Biochemist: The target is the DUF4240 domain-containing protein from Kangsaoukella pontilimi, possibly just one domain of it: MDDALFWHLVGTGGQTADERLDTLPDRLAAYSAAAIKTFGQMATDRVAEACREDIWALAYLLMDGCSDDAFEYFRNWLVLQGRTVFTSILADPDAFDPATLTGKPLAEGLLNAVEQAFVMRVGKDMPRLRQPKTKRLDPKEDDFAAMLPNLAGRLS

The starting design is a 67-residue minibinder: SDEEIIEEALERYRRKLEARRDAGELSFEVALAFFRDIWYEFKKRVSRERRFELFQLLKEIFEEFIR

A model of the two together, with the target as the first chain:
Amino acid sequence: MDDALFWHLVGTGGQTADERLDTLPDRLAAYSAAAIKTFGQMATDRVAEACREDIWALAYLLMDGCSDDAFEYFRNWLVLQGRTVFTSILADPDAFDPATLTGKPLAEGLLNAVEQAFVMRVGKDMPRLRQPKTKRLDPKEDDFAAMLPNLAGRLS
Amino acid sequence: SDEEIIEEALERYRRKLEARRDAGELSFEVALAFFRDIWYEFKKRVSRERRFELFQLLKEIFEEFIR
């Protein structure tokens, strides 16, 4: 499992994040248990990479609110957009065009899909993944529009 | 209904496991092969929202028989 294959698997298999998640366990179960675990670690690392105050501001402004759980599901959704969209958003969340959304930007169960594939492959639970170090966030909601002024202007 | 499909899947899996256990022919590999067969047959027959639940219920039966 290398970086190119990871991004291919998360960015294909459906038109929406929900469709991609729905097909992901079957697509992963074709790989070795070690490769499935590596995929899970790579997904966990990318979701952690998106754990930033400006990404929280993006989620909050798009959904008119964002709980801790919703922020996790939003970051899963970002990964499931594929490499190009993920990297572009992380590079400049203020440039995001809300007109490109076709549904809620939330995807629950990304890690669950990987764990399911692992069980189907070997009949055992996937070993615990390494949890990346992330900054503990304490975002101020009244600062979000100032953090992402071009996005806030488009939404108003 | 999703409920009827889930109940059918669980009942069929238990019956297959019990038959092989009662014949003294149940192994980890047989139980896992039956798990895959039942899962692939039934997963598309339930709504997307219930698929993870079906998977977990089948997994609980698997673990019960294999310990």

How does it sit?

Structural biologist: Its second and third helices face the target. Binder F35, W39 and F55 gather around target M120, whose backbone, with that of R121, hydrogen-bonds to binder R36. Binder F28, L32 and F62 cover the loop at target G123, while K43, R48, R51 and K59 pair with target aspartates. All structures and changes in binding here are predictions, not measurements. Each round mutates the parent, the best design so far.

Biochemist: The first round is F35W/K43M. Binder F35 rests on target M120, and K43 forms a salt bridge with target D26. Would this be considered affinity-maturing?

Structural biologist: No, predicted affinity erodes sharply, and no reliable pose emerges. Tryptophan may crowd the interface, and methionine cannot keep the salt bridge, but their effects cannot be separated.

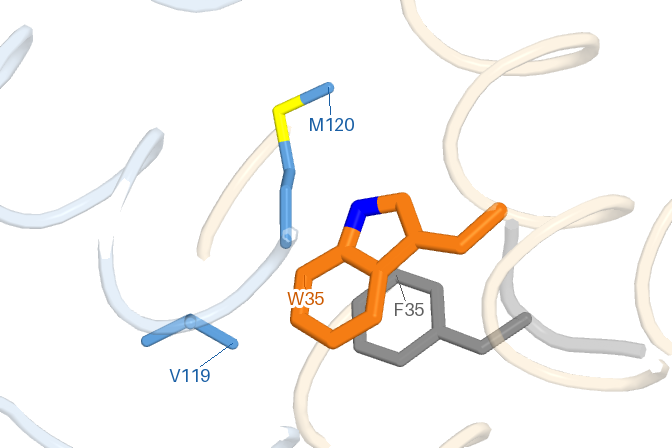
F35W near target V119 and M120, with the old side chain gray, the new one orange and target residues blue. In every panel, a dashed line is a polar contact in that particular model; the text follows the consensus of the predictions, so the two can differ.

Biochemist: Binder R51 forms a salt bridge with target D22. Does R51L reduce affinity?

Structural biologist: Yes, predicted affinity falls steeply, and the binder's placement becomes uncertain. Leucine probably leaves that carboxylate without a charged partner.

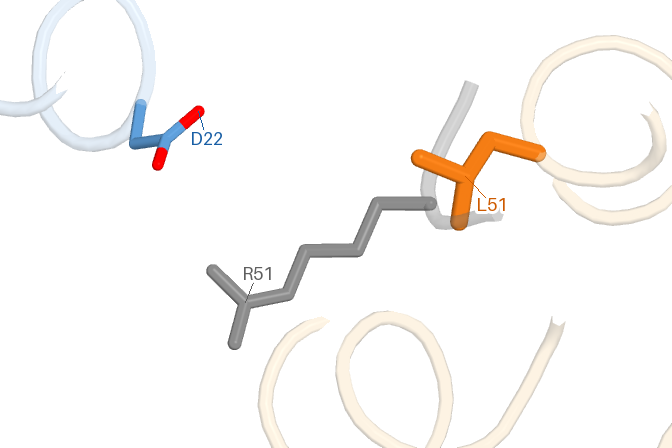
R51L near target D22.

Biochemist: Binder L32 lies against target V122 and G123. Does L32A favour or disfavour binding?

Structural biologist: It strongly disfavours binding in the model, with no dependable pose. Alanine's methyl group is probably too short to cover that surface.

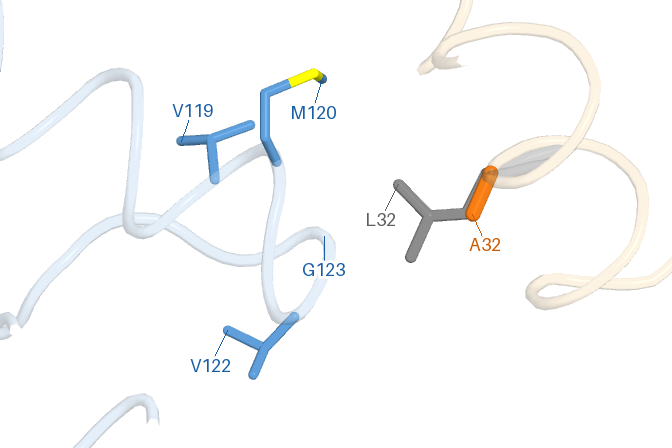
L32A, overlaid on the parent's pose, near target V119, M120, V122 and G123.

Biochemist: In K16A/Y40P, binder K16 has no consistent target contact, and Y40 grazes target D26 and A29. How would you classify the effect on binding?

Structural biologist: Decreased, by prediction. Neither new residue holds a contact, though binder K43 gains a hydrogen bond to the backbone of target D22. Proline lacks the amide hydrogen a helix needs and may distort helix 2, but K16A could contribute too.

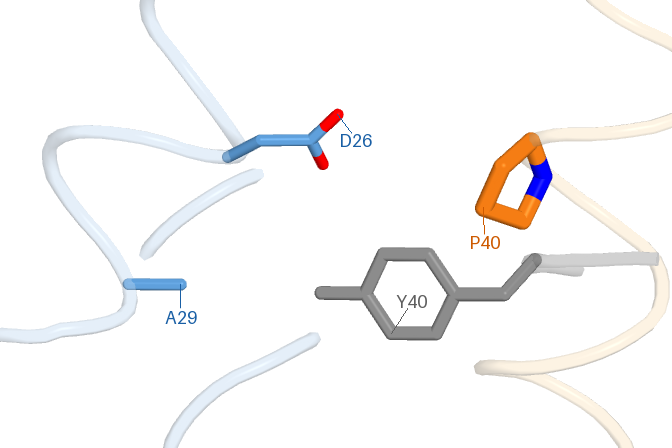
Y40P near target D26 and A29.

Biochemist: F35L changes the binder ring resting on target M120. Is it positive, negative or null for affinity?

Structural biologist: Strongly positive, the prediction says, and it becomes the parent. L35 only brushes target V119, but binder W39 gains a hydrogen bond to target D26 and packing against Q116, while binder F28 reaches target V122. The smaller side chain may let its neighbours settle closer.

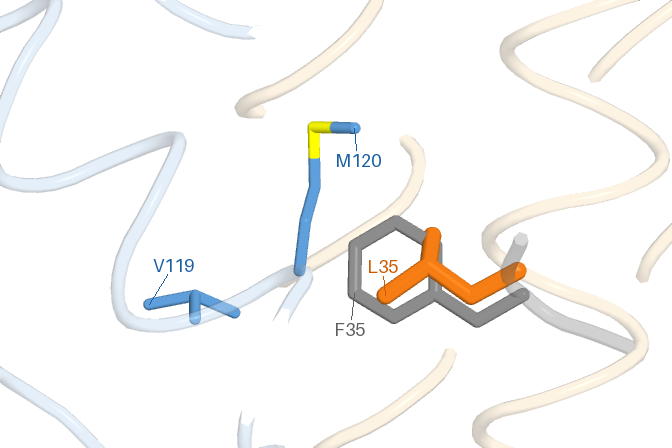
F35L near target V119 and M120.

Biochemist: Next is R36E/R48Q. Binder R36 hydrogen-bonds to the backbone of target M120 and R121, and R48 lies against target D18 and D22. Does this mature affinity?

Structural biologist: No, computed affinity erodes badly, without a convincing pose. Glutamate cannot donate hydrogen bonds to backbone carbonyls, and both mutations remove positive charge facing an acidic target. Either could be responsible.

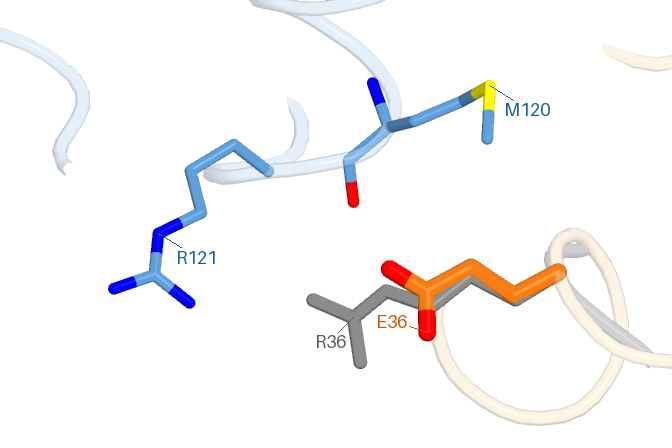
R36E, overlaid on the parent's pose, near target M120 and R121.

Biochemist: R36V alone puts a small hydrophobic residue in place of that backbone-binding arginine. Does it reduce affinity?

Structural biologist: Yes, predicted affinity drops greatly, and the model finds no trustworthy pose. Valine's side chain cannot hydrogen-bond, which suggests those backbone bonds help fix the binder in place.

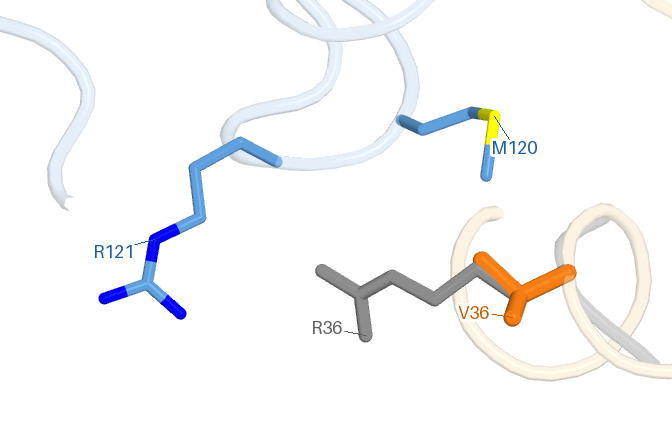
R36V, overlaid on the parent's pose, near target M120 and R121.

Biochemist: R36V/R51K changes both that arginine and the one paired with target D22. Is binding favoured or disfavoured?

Structural biologist: Heavily disfavoured, as modelled. Binder K51 keeps the salt bridge, and V36 touches target M120 without the backbone bonds. R36V alone is already very costly, so this says little about lysine.

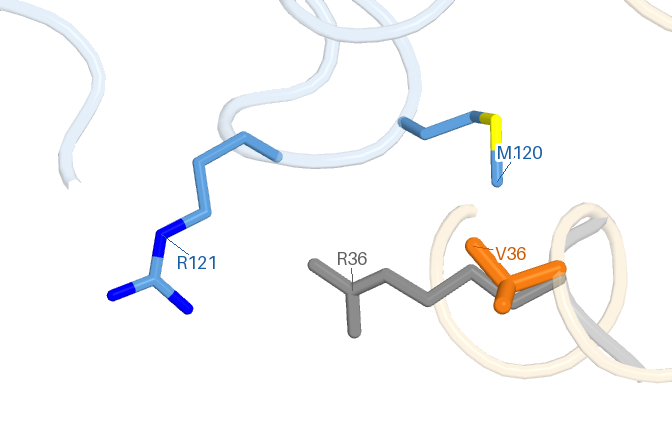
R36V near target M120 and R121.

Biochemist: Binder F52 leans on target N112. With F52R, is binding increased, decreased or unchanged?

Structural biologist: Decreased, according to the prediction, although R52 still touches N112 and adds a salt bridge to target E108. An exposed ion pair competes with water and may not repay the loss of a flat aromatic surface.

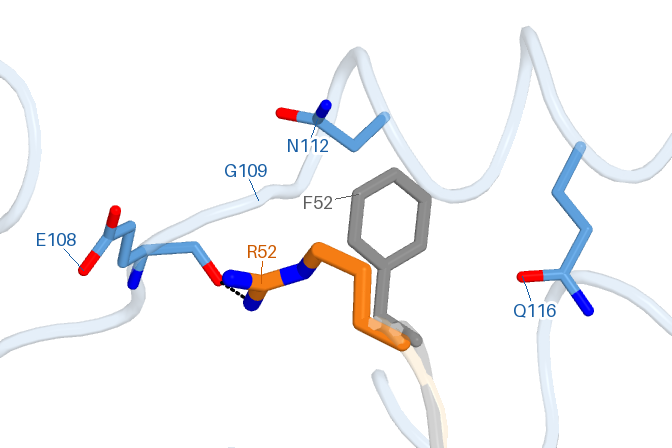
F52R near target E108, G109, N112 and Q116.

Biochemist: Binder K59 touches target V119 and forms a salt bridge with D125. How would you rate K59Y?

Structural biologist: Negative for predicted affinity. Y59 keeps the V119 contact and hydrogen-bonds to both the side chain and backbone of D125. Those neutral bonds apparently do not replace the charge, perhaps because binder E63 also sits near that aspartate.

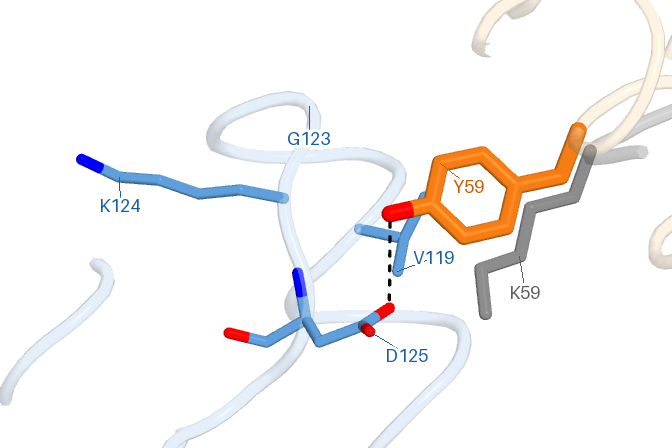
K59Y near target V119, G123, K124 and D125.

Biochemist: In F28H/Q56L, binder F28 covers target V122 and G123, while Q56 has no lasting target contact. Is this affinity-maturing?

Structural biologist: Yes, predicted affinity matures, and both mutations enter the parent. H28 stays against G123 and hydrogen-bonds to its backbone, while L56 makes no steady contact. Binder L32 and L35 now touch target M120, and Y40 leaves it. Histidine's polar ring plausibly suits an exposed loop backbone, but leucine may help by stabilising helix 3, so neither gets sole credit.

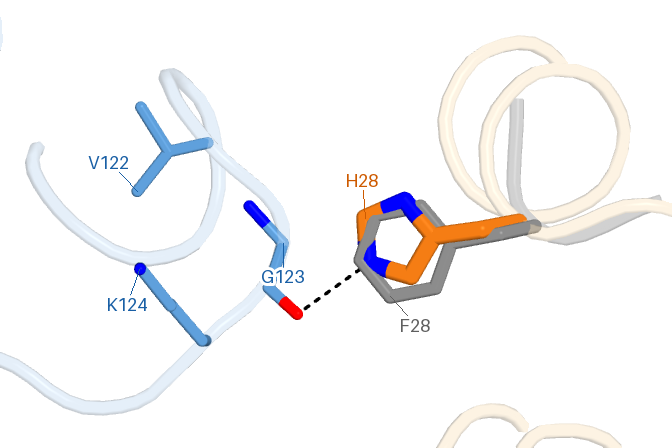
F28H near target V122, G123 and K124.

Biochemist: Binder R20, in helix 1, has no regular contact with the target. Does R20E reduce affinity?

Structural biologist: Yes, predicted affinity decreases a great deal. E20 makes no steady contact either, though binder Y40 replaces L35 against target M120. The contacts do not really explain the loss. Reversing the charge might disturb the binder's fold or weaken its attraction to an acidic target.

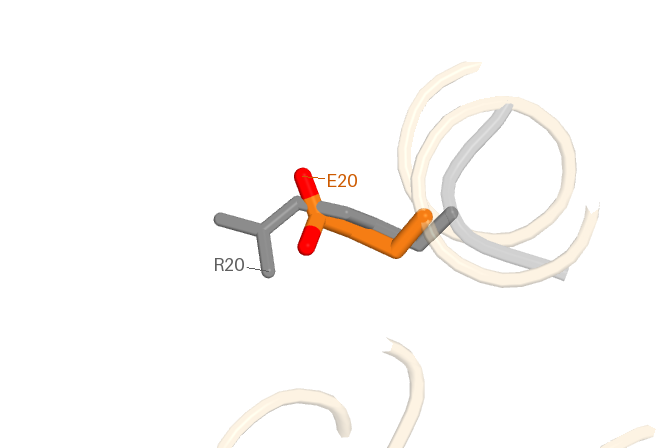
R20E, with no target residue close enough to be drawn.

Biochemist: R51K/F52R alters the binder's salt bridge to target D22 and its ring against N112. Does it favour or disfavour binding?

Structural biologist: It greatly disfavours predicted binding. K51 keeps the bridge, R52 touches N112 without pairing with E108, and binder Y40 returns to target M120. F52R was unfavourable alone on the previous parent, but lysine's share is unknown.

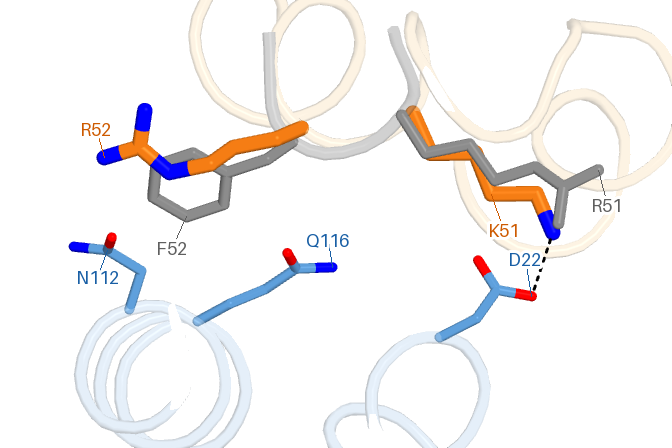
R51K/F52R near target D22, N112 and Q116.

Biochemist: Now L35A/R36Y. Binder L35 rests on target M120, and R36 bonds to the backbone there and at R121. How do you classify its effect on binding?

Structural biologist: Sharply decreased in the prediction, with no settled pose. Alanine offers less packing, and tyrosine lacks arginine's spread of hydrogen-bond donors. This round cannot apportion the loss.

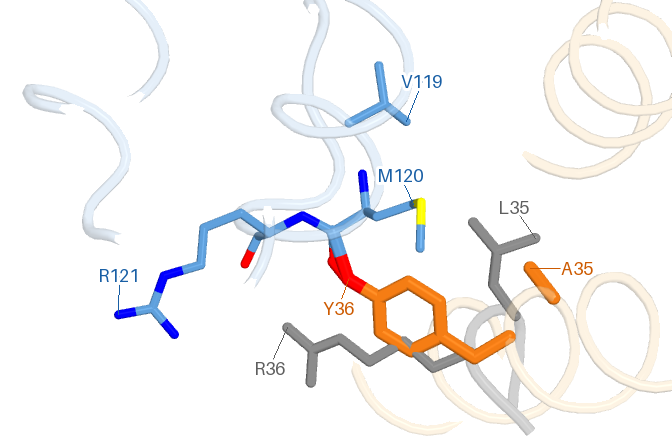
L35A/R36Y near target V119, M120 and R121.

Biochemist: And how does R36Y rate alone, changing only the arginine on that backbone?

Structural biologist: Very negative for computed affinity, again without a reliable pose. One hydroxyl on a rigid ring probably cannot reproduce the guanidinium's bonds. This mutation could account for the previous result, leaving L35A unresolved.

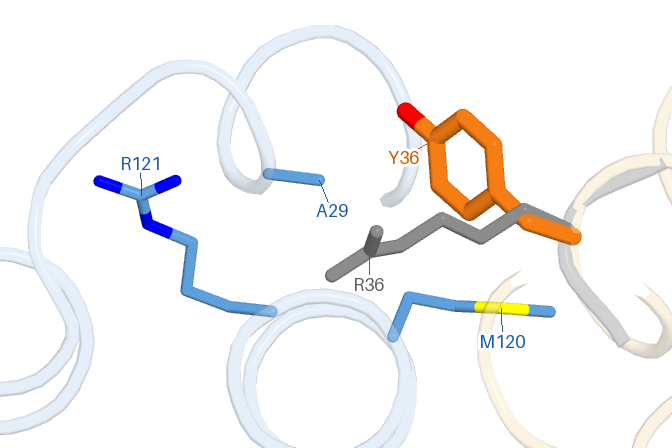
R36Y, overlaid on the parent's pose, near target A29, M120 and R121.

Biochemist: R36V replaces the same backbone-binding arginine, now on the parent carrying F28H/Q56L. Does it mature affinity here?

Structural biologist: No, modelled affinity erodes severely. This time there is a pose, with V36 against target M120, but the backbone bonds are gone and binder L35 loses M120. Hydrophobic contact seems a poor substitute on either parent.

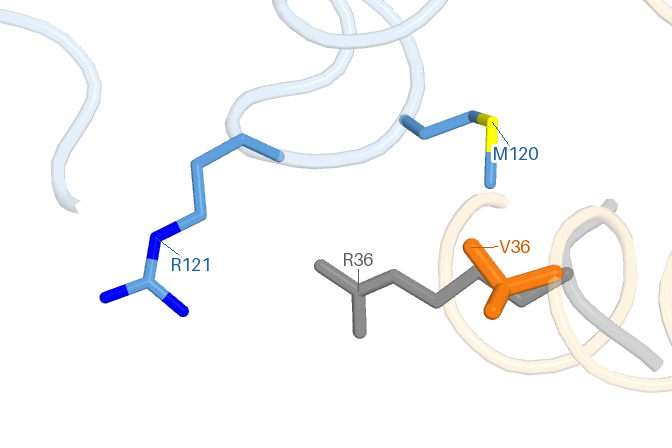
R36V near target M120 and R121.

Biochemist: K16A/F52R combines a binder position lacking steady target contact with the ring on target N112. Does it reduce affinity?

Structural biologist: Yes, predicted affinity is far lower. A16 stays out of contact, and R52 touches N112 and pairs with target E108. However, binder L35 loses target M120, and R48 loses target D18. The binder may sit less snugly, though K16A's part is not isolated.

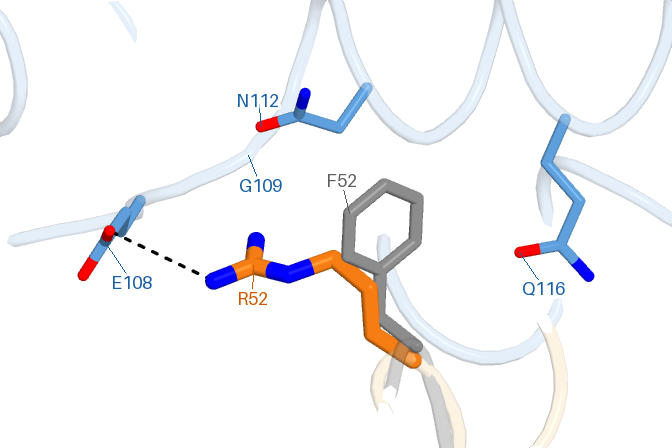
F52R near target E108, G109, N112 and Q116.

Biochemist: R36A trims the arginine bonded to target M120 and R121 down to a methyl group. Is binding favoured or disfavoured?

Structural biologist: Strongly disfavoured in the prediction, with no credible pose. Alanine should neither clash nor upset the helix, so the likely cause is the missing arginine's bonds and charge, as with the other replacements here.

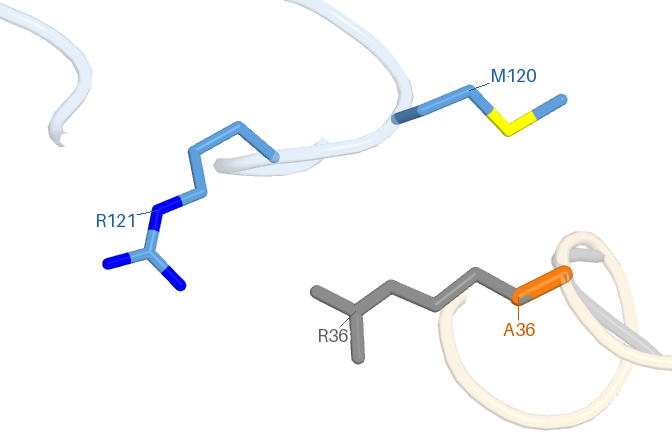
R36A, overlaid on the parent's pose, near target M120 and R121.

Biochemist: Which design is best overall?

Structural biologist: The one carrying F28H/F35L/Q56L. Its predicted binding is far better than the starting design's, and its interface is modelled with confidence: SDEEIIEEALERYRRKLEARRDAGELSHEVALAFLRDIWYEFKKRVSRERRFELFLLLKEIFEEFIR

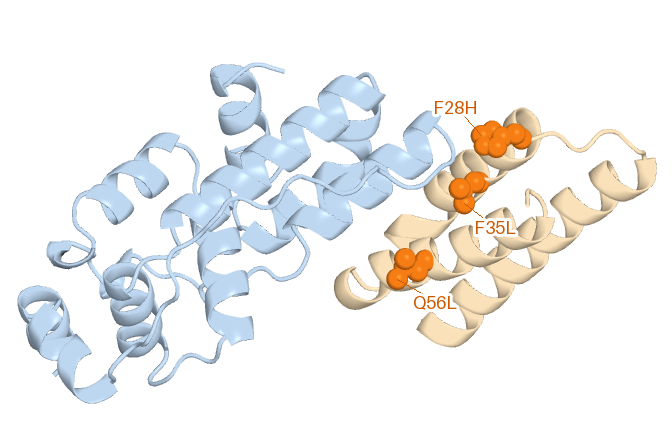
The final complex, with the target pale blue, the binder pale orange and side chains differing from the start as orange spheres.

Biochemist: So what does this target want from a binder?

Structural biologist: The predictions favour hydrophobic packing around target V119, M120 and V122, flanked by backbone hydrogen bonds and positive charge. Binder position 36 wants arginine against the backbone of target M120 and R121. Leucine does better than alanine at 32 and better than phenylalanine at 35. Binder W39, F55 and F62 complete the packing, though none was varied. Histidine at 28 bonds to the target's G123 loop, with its benefit seen only alongside L56.

Around that centre, the predictions favour binder R51 facing target D22, K59 facing D125 and F52 against N112. Binder K43 and R48 also meet target aspartates, but were changed only in combinations.

They argue against replacing R36, neutralising 51 or 59, putting arginine at 52 or glutamate at 20, and probably against proline within helix 2. A new salt bridge or hydrogen bond does not by itself improve predicted binding if it costs a side chain that already suits its place.